Designing a minibinder for a bacterial winged helix-turn-helix regulator

How can one small protein cover a surface that mixes oily side chains with positive charges? That is the problem at this site on a bacterial winged helix-turn-helix transcriptional regulator, where leucines, tryptophans and a methionine lie among arginines and small polar residues. The binder is a 94-residue protein with four helices. All structures and binding effects described here are computed predictions, not laboratory measurements.

Target sequence: MRGVGLRTTQYSLLQLLRRSGEVRQRDLAALTRHDATSLTRSLRPLVAARWVAVRAGDDRREKWFTITAAGVAKLDEARPAWERAQARMRALLPEGAWRGLLATLPEVARLTTGA

Starting binder sequence: HHPSPKEEGMVGFLDVLVSFFAMNFPDEAKELEELRNIIRAASKAGNFKLISRMVKMFAKPIKADPELKEDLLDWMDFMNASPSTKKFIKKALA

Predicted starting complex, target first:
């Protein structure tokens, strides 16, 4: 991802926004399992790059985020690098690496089924 | 049971890791939530032998891949992980 000026976390955020359309800050925080303050800090570089737009809602404490046309173009530019990064991450989880944990550690099954 | 800072760091690492995979593999959400439930159950039961084995299983290949390591460390900061979790992850992947 370094060659395209976009980190994996930034790509994932843009992709999530592309799928979700315009979203409230709190809904995006829930989707990413992130608190609102930390999410705003992470979005700031994307807003500065004009890949994400922000607007205030009718409730002034409510912020709405959306991916821009430039953000969509950046996703398309970065996709080959992201696909390579995905392949490395998937190598850690070859078709459910967590199932490998279950097979190696019988006490895990007891914790999940009858614990 | 009162987990030590090391035990808290181990659980924190696995939580960071599960959220990392969940963000990057949304189609795997069910499987990853089950993994999160296993981690939670083991921690509640005080089974830190199991937690430690899970940490070792994931830390070794991540440590060996500098680009993946960098991505995970970036995600750790994105999640605003606790200081003890950050310390543990940095040491485990050093």

Every change is made in the binder. Each mutant is built from and compared with the reference, the best design so far, which at first is the starting binder.

1. Q: What do F21I, L50M and E70W do together? A: The mutant is predicted to be neutral, so the reference stays. In helix 1, I21 keeps target L92 but loses L93, and in helix 3, M50 keeps target V108 but loses L105. In helix 4, W70 trades a salt bridge with target R2 for packing on R7. The lost contacts may be dispensable, or the new one may offset them.

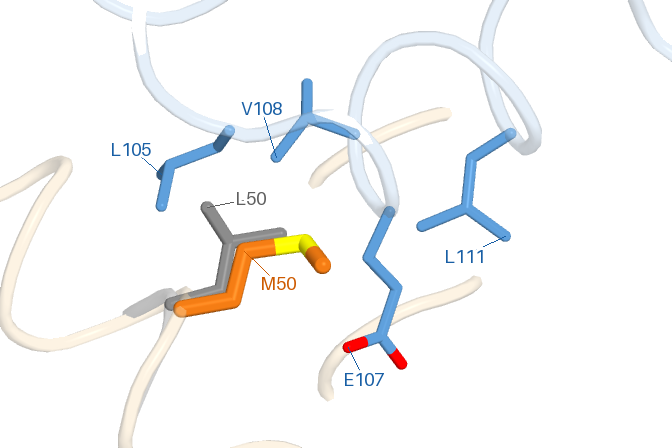
L50M near target L105, E107, V108 and L111, with the old side chain gray, the new one orange and target residues blue. Dashes in these pictures mark polar contacts in a single prediction; the text counts only contacts that most of the models share.

2. Q: How does a mutant with F25D, E28Y and M57F fare? A: Its predicted effect is neutral, and it is set aside. In the loop after helix 1, F25 lies against target Q86, M89, R90 and L93; D25 keeps Q86 and pairs with R90. Y28 gives up the glutamate's salt bridge but packs against target R90 and L93, so the loop positions appear to swap roles. In helix 3, F57 loses target L101.

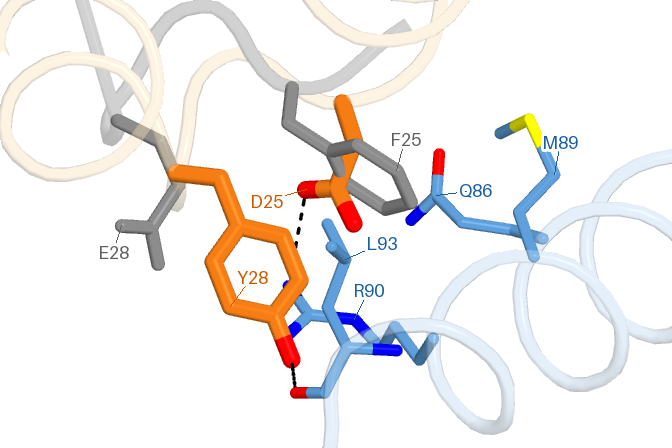
F25D and E28Y with target Q86, M89, R90 and L93.

3. Q: What follows from I38T in helix 2? A: The prediction is neutral, leaving the reference unchanged. Isoleucine touches target L102, V108 and T112, whereas the smaller, more polar threonine touches L105. A large hydrophobic side chain seems unnecessary here.

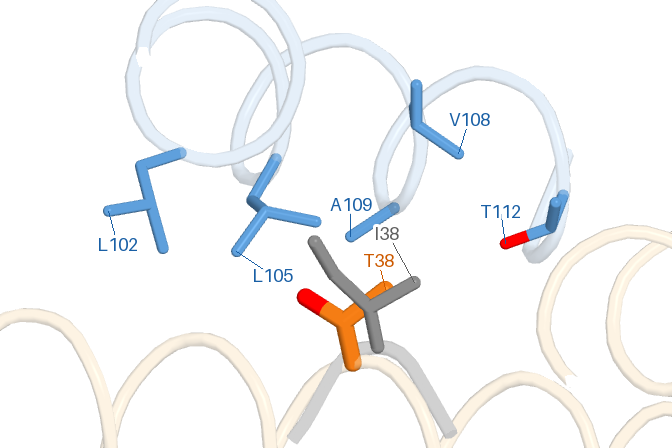
I38T beside target L102, L105, V108 and T112.

4. Q: What does F25W do alone? A: It is predicted to be neutral and is not kept. Tryptophan hydrogen-bonds to target Q86 and stays against R90, but leaves M89 and L93. Binder N24 gains target W82 while losing M89 and its backbone hydrogen bond to Q86. The larger ring seems to rearrange contacts without net gain.

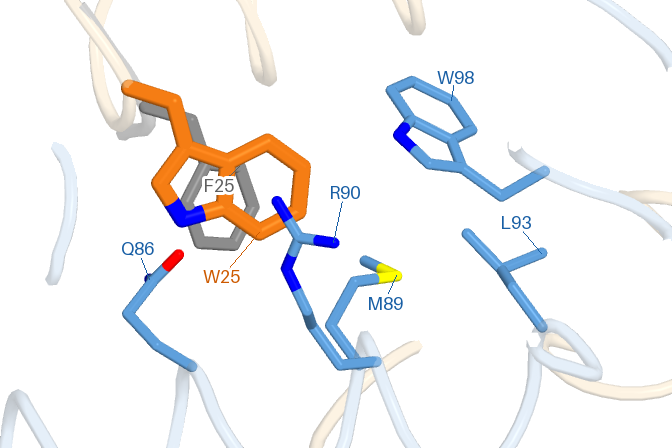
F25W among target Q86, M89, R90, L93 and W98.

5. Q: What about M23Y, M57F and M79N? A: This combination is predicted to be neutral, and the reference stands. In helix 1, Y23 keeps target S12 and T32 and exchanges L13 for T9. Binder F57 moves from target L101 to A97 and W98, while position 79 in helix 4 only grazes target H34 in either form. One set of packing partners apparently serves as well as the other.

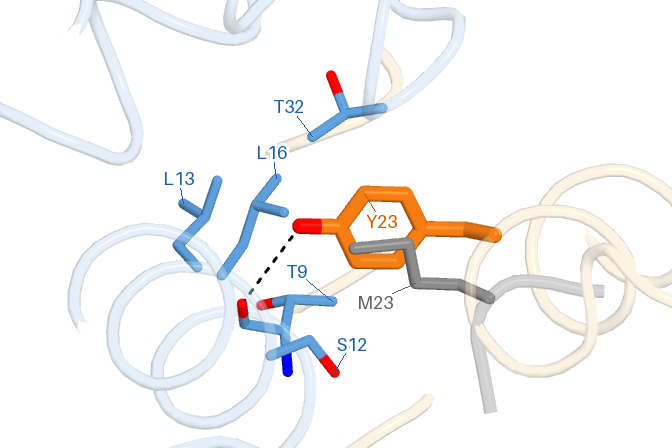
M23Y with target T9, S12, L13, L16 and T32.

6. Q: How does E34W in helix 2 affect binding? A: The predicted effect is neutral, so glutamate stays. E34 rests against target W98, while W34 lies against L102 and T112 instead. The added bulk seems simply to relocate the contact.

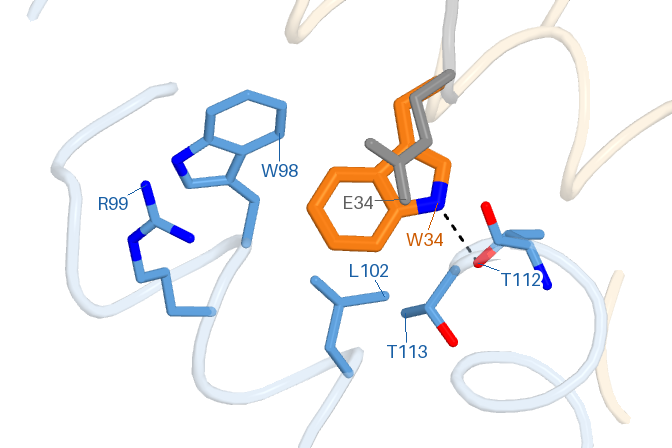
E34W near target W98, R99, L102 and T112.

7. Q: What happens with M23E and A45N? A: The pair is predicted to be neutral and is not carried forward. E23 loses the methionine's packing on target S12 and L13 and scarcely reaches T32. Position 45 in helix 2 remains at the fringe. Hydrogen bonds from binder N24 to target S12 and from binder F78 to target H34 also disappear. The contacts do not explain why these losses are tolerated.

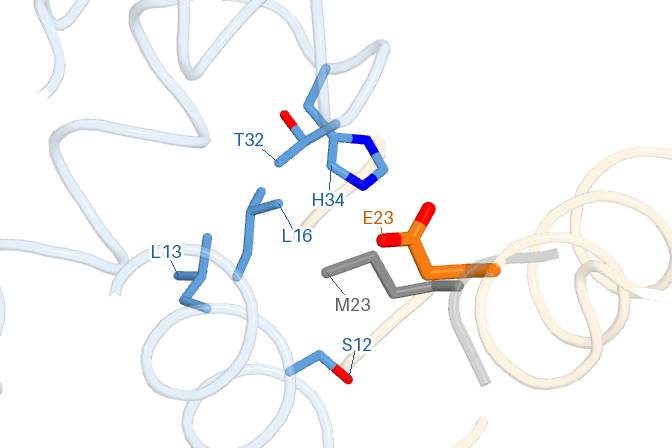
M23E beside target S12, L13, T32 and H34.

8. Q: What is the result of F21V, N47R and E67Q? A: The mutant is predicted to be deleterious and is dropped. In the reference, F21 covers target L92 and L93, loop residue N47 hardly meets target E107, and E67 in helix 4 pairs with target R88. The mutant cannot be placed reliably on the target, so its contacts are unknown. Valine offers less hydrophobic surface, and the other changes make the binder more positive against an arginine-rich site, but neither possible cause is isolated.

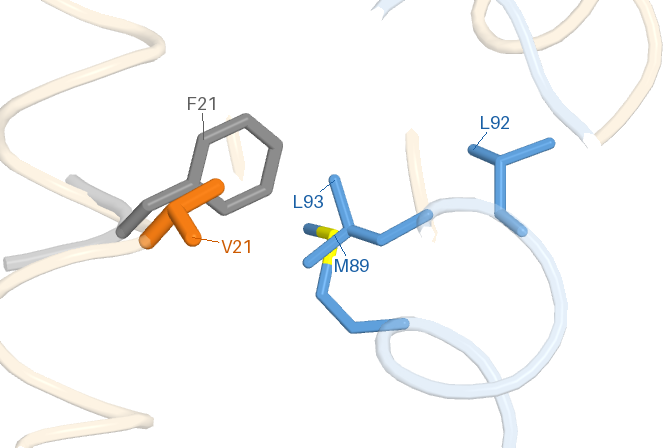
F21V with target M89, L92 and L93.

9. Q: How do P26Y, E28D and F78S compare with the reference? A: They are predicted to be neutral together, and none is kept. In the loop, Y26 gains packing and a hydrogen bond with target R19, and D28 preserves the salt bridge to target R90. In helix 4, S78 loses the phenylalanine's packing against target L13, H34 and S42. Gain and loss may cancel.

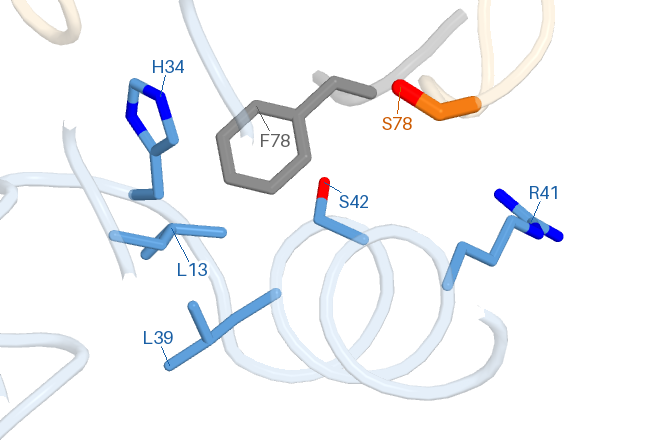
F78S near target L13, H34, R41 and S42.

10. Q: What does F25L do alone? A: It is predicted to be beneficial, and this mutant becomes the reference. Leucine retains target Q86, M89 and R90 and releases L93. Elsewhere, binder M79 gains target H34, and binder D71 loses its hydrogen bond to target T8. Since L25 gains no partner, a plausible reading is that a medium aliphatic side chain fits this spot more comfortably than a ring.

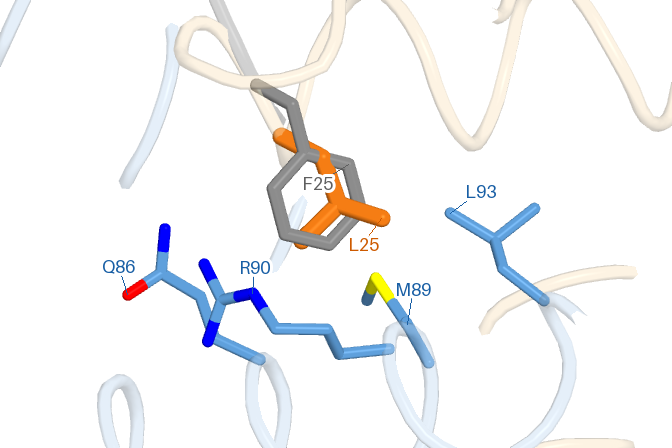
F25L among target Q86, M89, R90 and L93.

11. Q: What comes of adding F21L and I38T? A: The prediction is beneficial, and both join L25 in the reference. L21 holds target M89 and L93 but lets go of L92. T38 keeps target L102 and exchanges T112 for W98, which also gains contacts from binder E31 and E34. Helix 2 may settle better around that tryptophan. I38T alone is neutral in mutant 3, but the background differs, so neither change can take sole credit.

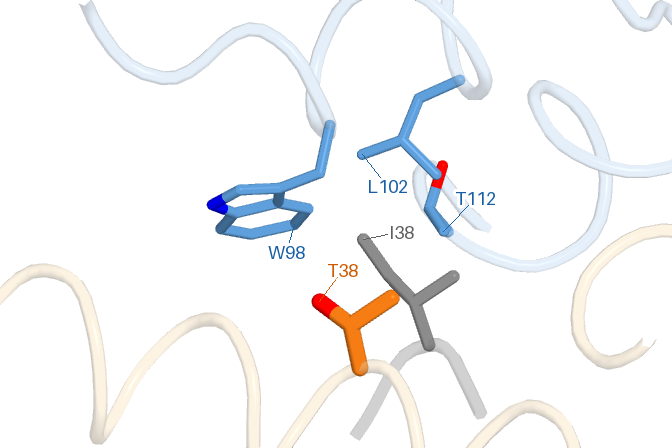
I38T with target W98, L102 and T112.

12. Q: How does L25I fare? A: It is predicted to be neutral, so leucine remains. Isoleucine keeps target Q86 and R90 but loses M89. Binder E28 loses some packing, while binder D27 gains a salt bridge to target R90. The loop seems to accommodate either aliphatic isomer.

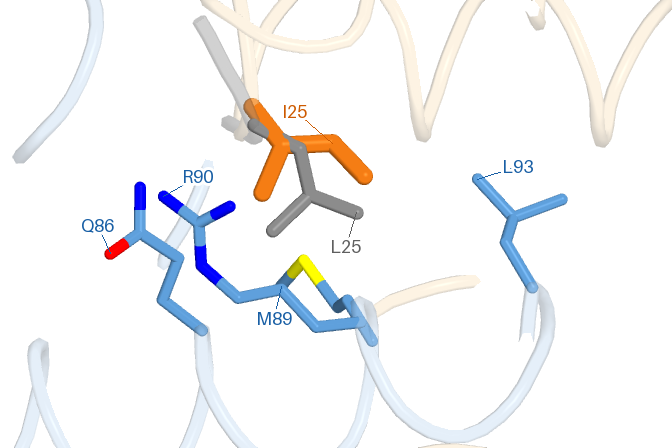
L25I beside target Q86, M89, R90 and L93.

13. Q: What do L25Y, R36E and D74W do together? A: The mutant is predicted to be strongly deleterious and is discarded. Y25 keeps the leucine's partners and hydrogen-bonds to the backbone of target R90, though binder E28 loses packing. In helix 2, E36 replaces a like-charge encounter with a salt bridge to target R33. In helix 4, W74 lies against target R7 and Q10 but forfeits the aspartate's salt bridge to R7 and hydrogen bond to T9. That loss is a plausible cause, although the ring at position 25 may contribute. New polar bonds do not guarantee a better design.

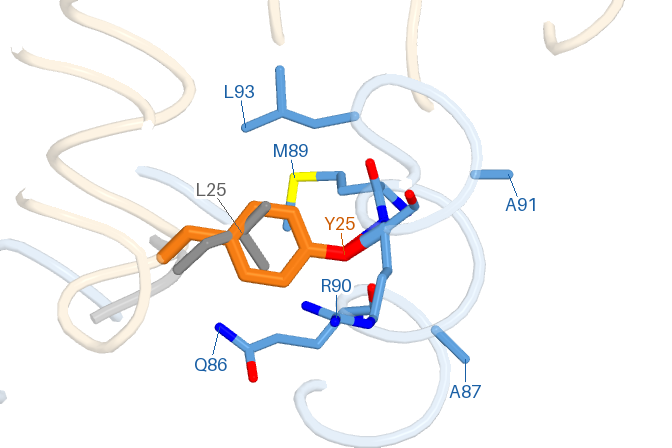
L25Y near target Q86, M89, R90 and L93.

14. Q: What is the effect of F20M, L32I and D65K? A: The set is predicted to be beneficial, and all three enter the reference. M20 in helix 1 still touches target M89, and I32 in helix 2 still touches target L93. Loop residue K65 loses the aspartate's salt bridge to target R88 and has no stable partner. However, binder D71 now pairs with that arginine and meets target M89, and binder L68 packs against the arginine too. Helix 4 may sit better, but the change responsible is not isolated.

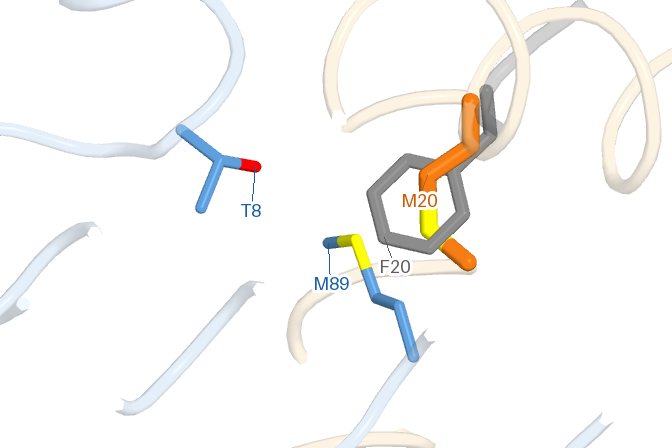
F20M with target T8 and M89.

15. Q: What about E31Y and E67Q? A: A neutral effect is predicted, and the reference holds. In helix 2, Y31 gives up a hydrogen bond to target W98 and a salt bridge to R99, but adds packing on P94 and A103 and a hydrogen bond to the R99 backbone. Binder Q67 replaces its salt bridge to target R88 with a hydrogen bond. The new contacts may compensate for the lost ion pairs.

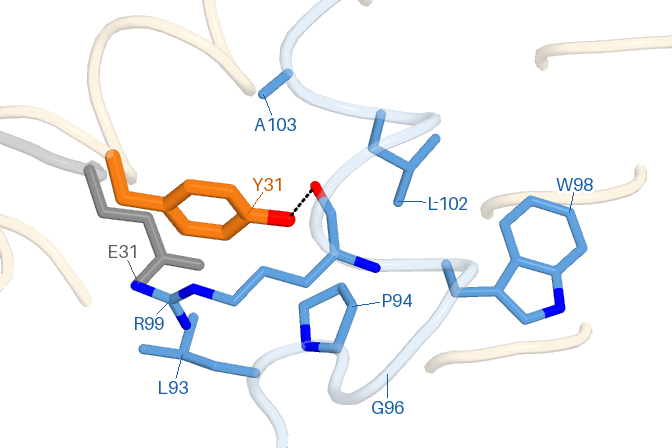
E31Y among target L93, P94, W98, R99 and A103.

16. Q: What does D74P do alone? A: This change is predicted to be strongly deleterious, so aspartate stays. D74 packs against target R7 and T9 and forms a salt bridge with R7, whereas proline only brushes T9. Binder T38 and M54 also lose target W98, and binder R53 loses target L101. Proline lacks both the charge and a backbone NH, so it may distort helix 4 as well as remove the ion pair. Together with mutant 13, this suggests that D74 anchors the interface.

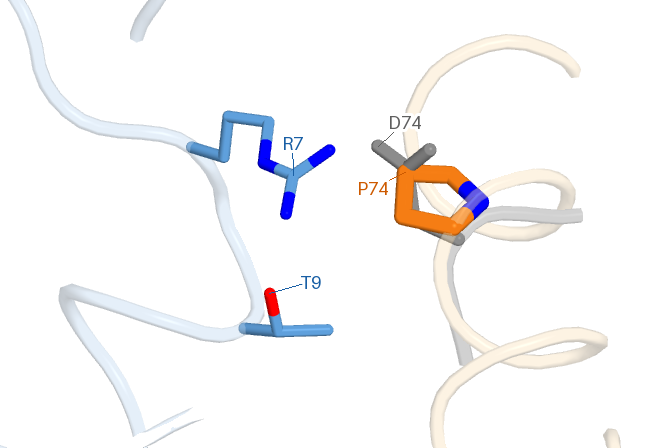
D74P beside target R7 and T9.

The best design is mutant 14, which carries F20M, F21L, F25L, L32I, I38T and D65K. Relative to the start, these changes together are predicted to be strongly beneficial, and the interface is modelled with confidence.

Final binder sequence: HHPSPKEEGMVGFLDVLVSMLAMNLPDEAKEIEELRNTIRAASKAGNFKLISRMVKMFAKPIKAKPELKEDLLDWMDFMNASPSTKKFIKKALA

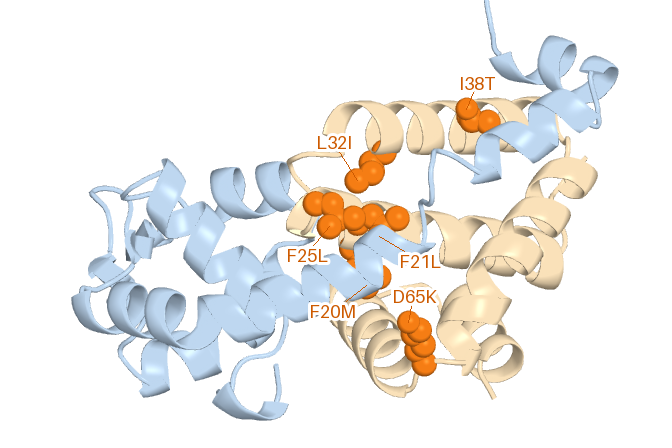
The final complex, with the target pale blue, the binder pale orange and side chains that differ from the start as orange spheres.

What does this target want from a binder? The predictions favor medium-sized hydrophobic side chains around target M89 and L93, supplied by binder M20, L21, L25 and I32. The evidence is clearest at position 25, where leucine alone improves on phenylalanine and isoleucine does about as well as leucine. Binder L35, L50, M54, M57 and F58 extend this nonpolar face over target W98 and the neighboring leucines.

Around that face, the favored design sets acidic side chains against target arginines: above all binder D74 with target R7, and also E28 with R90, E31 and E34 with R99, and E67 and D71 with R88. Binder N24 and W75 add hydrogen bonds, though neither is varied. Binder positions 23, 34 and 38 tolerate quite different side chains.

The predictions argue against proline at binder position 74, and against the combinations of L25Y, R36E and D74W or of F21V, N47R and E67Q. They give no reason to add aromatic bulk for its own sake, favoring instead compact aliphatic packing with the aspartate at position 74 left in place.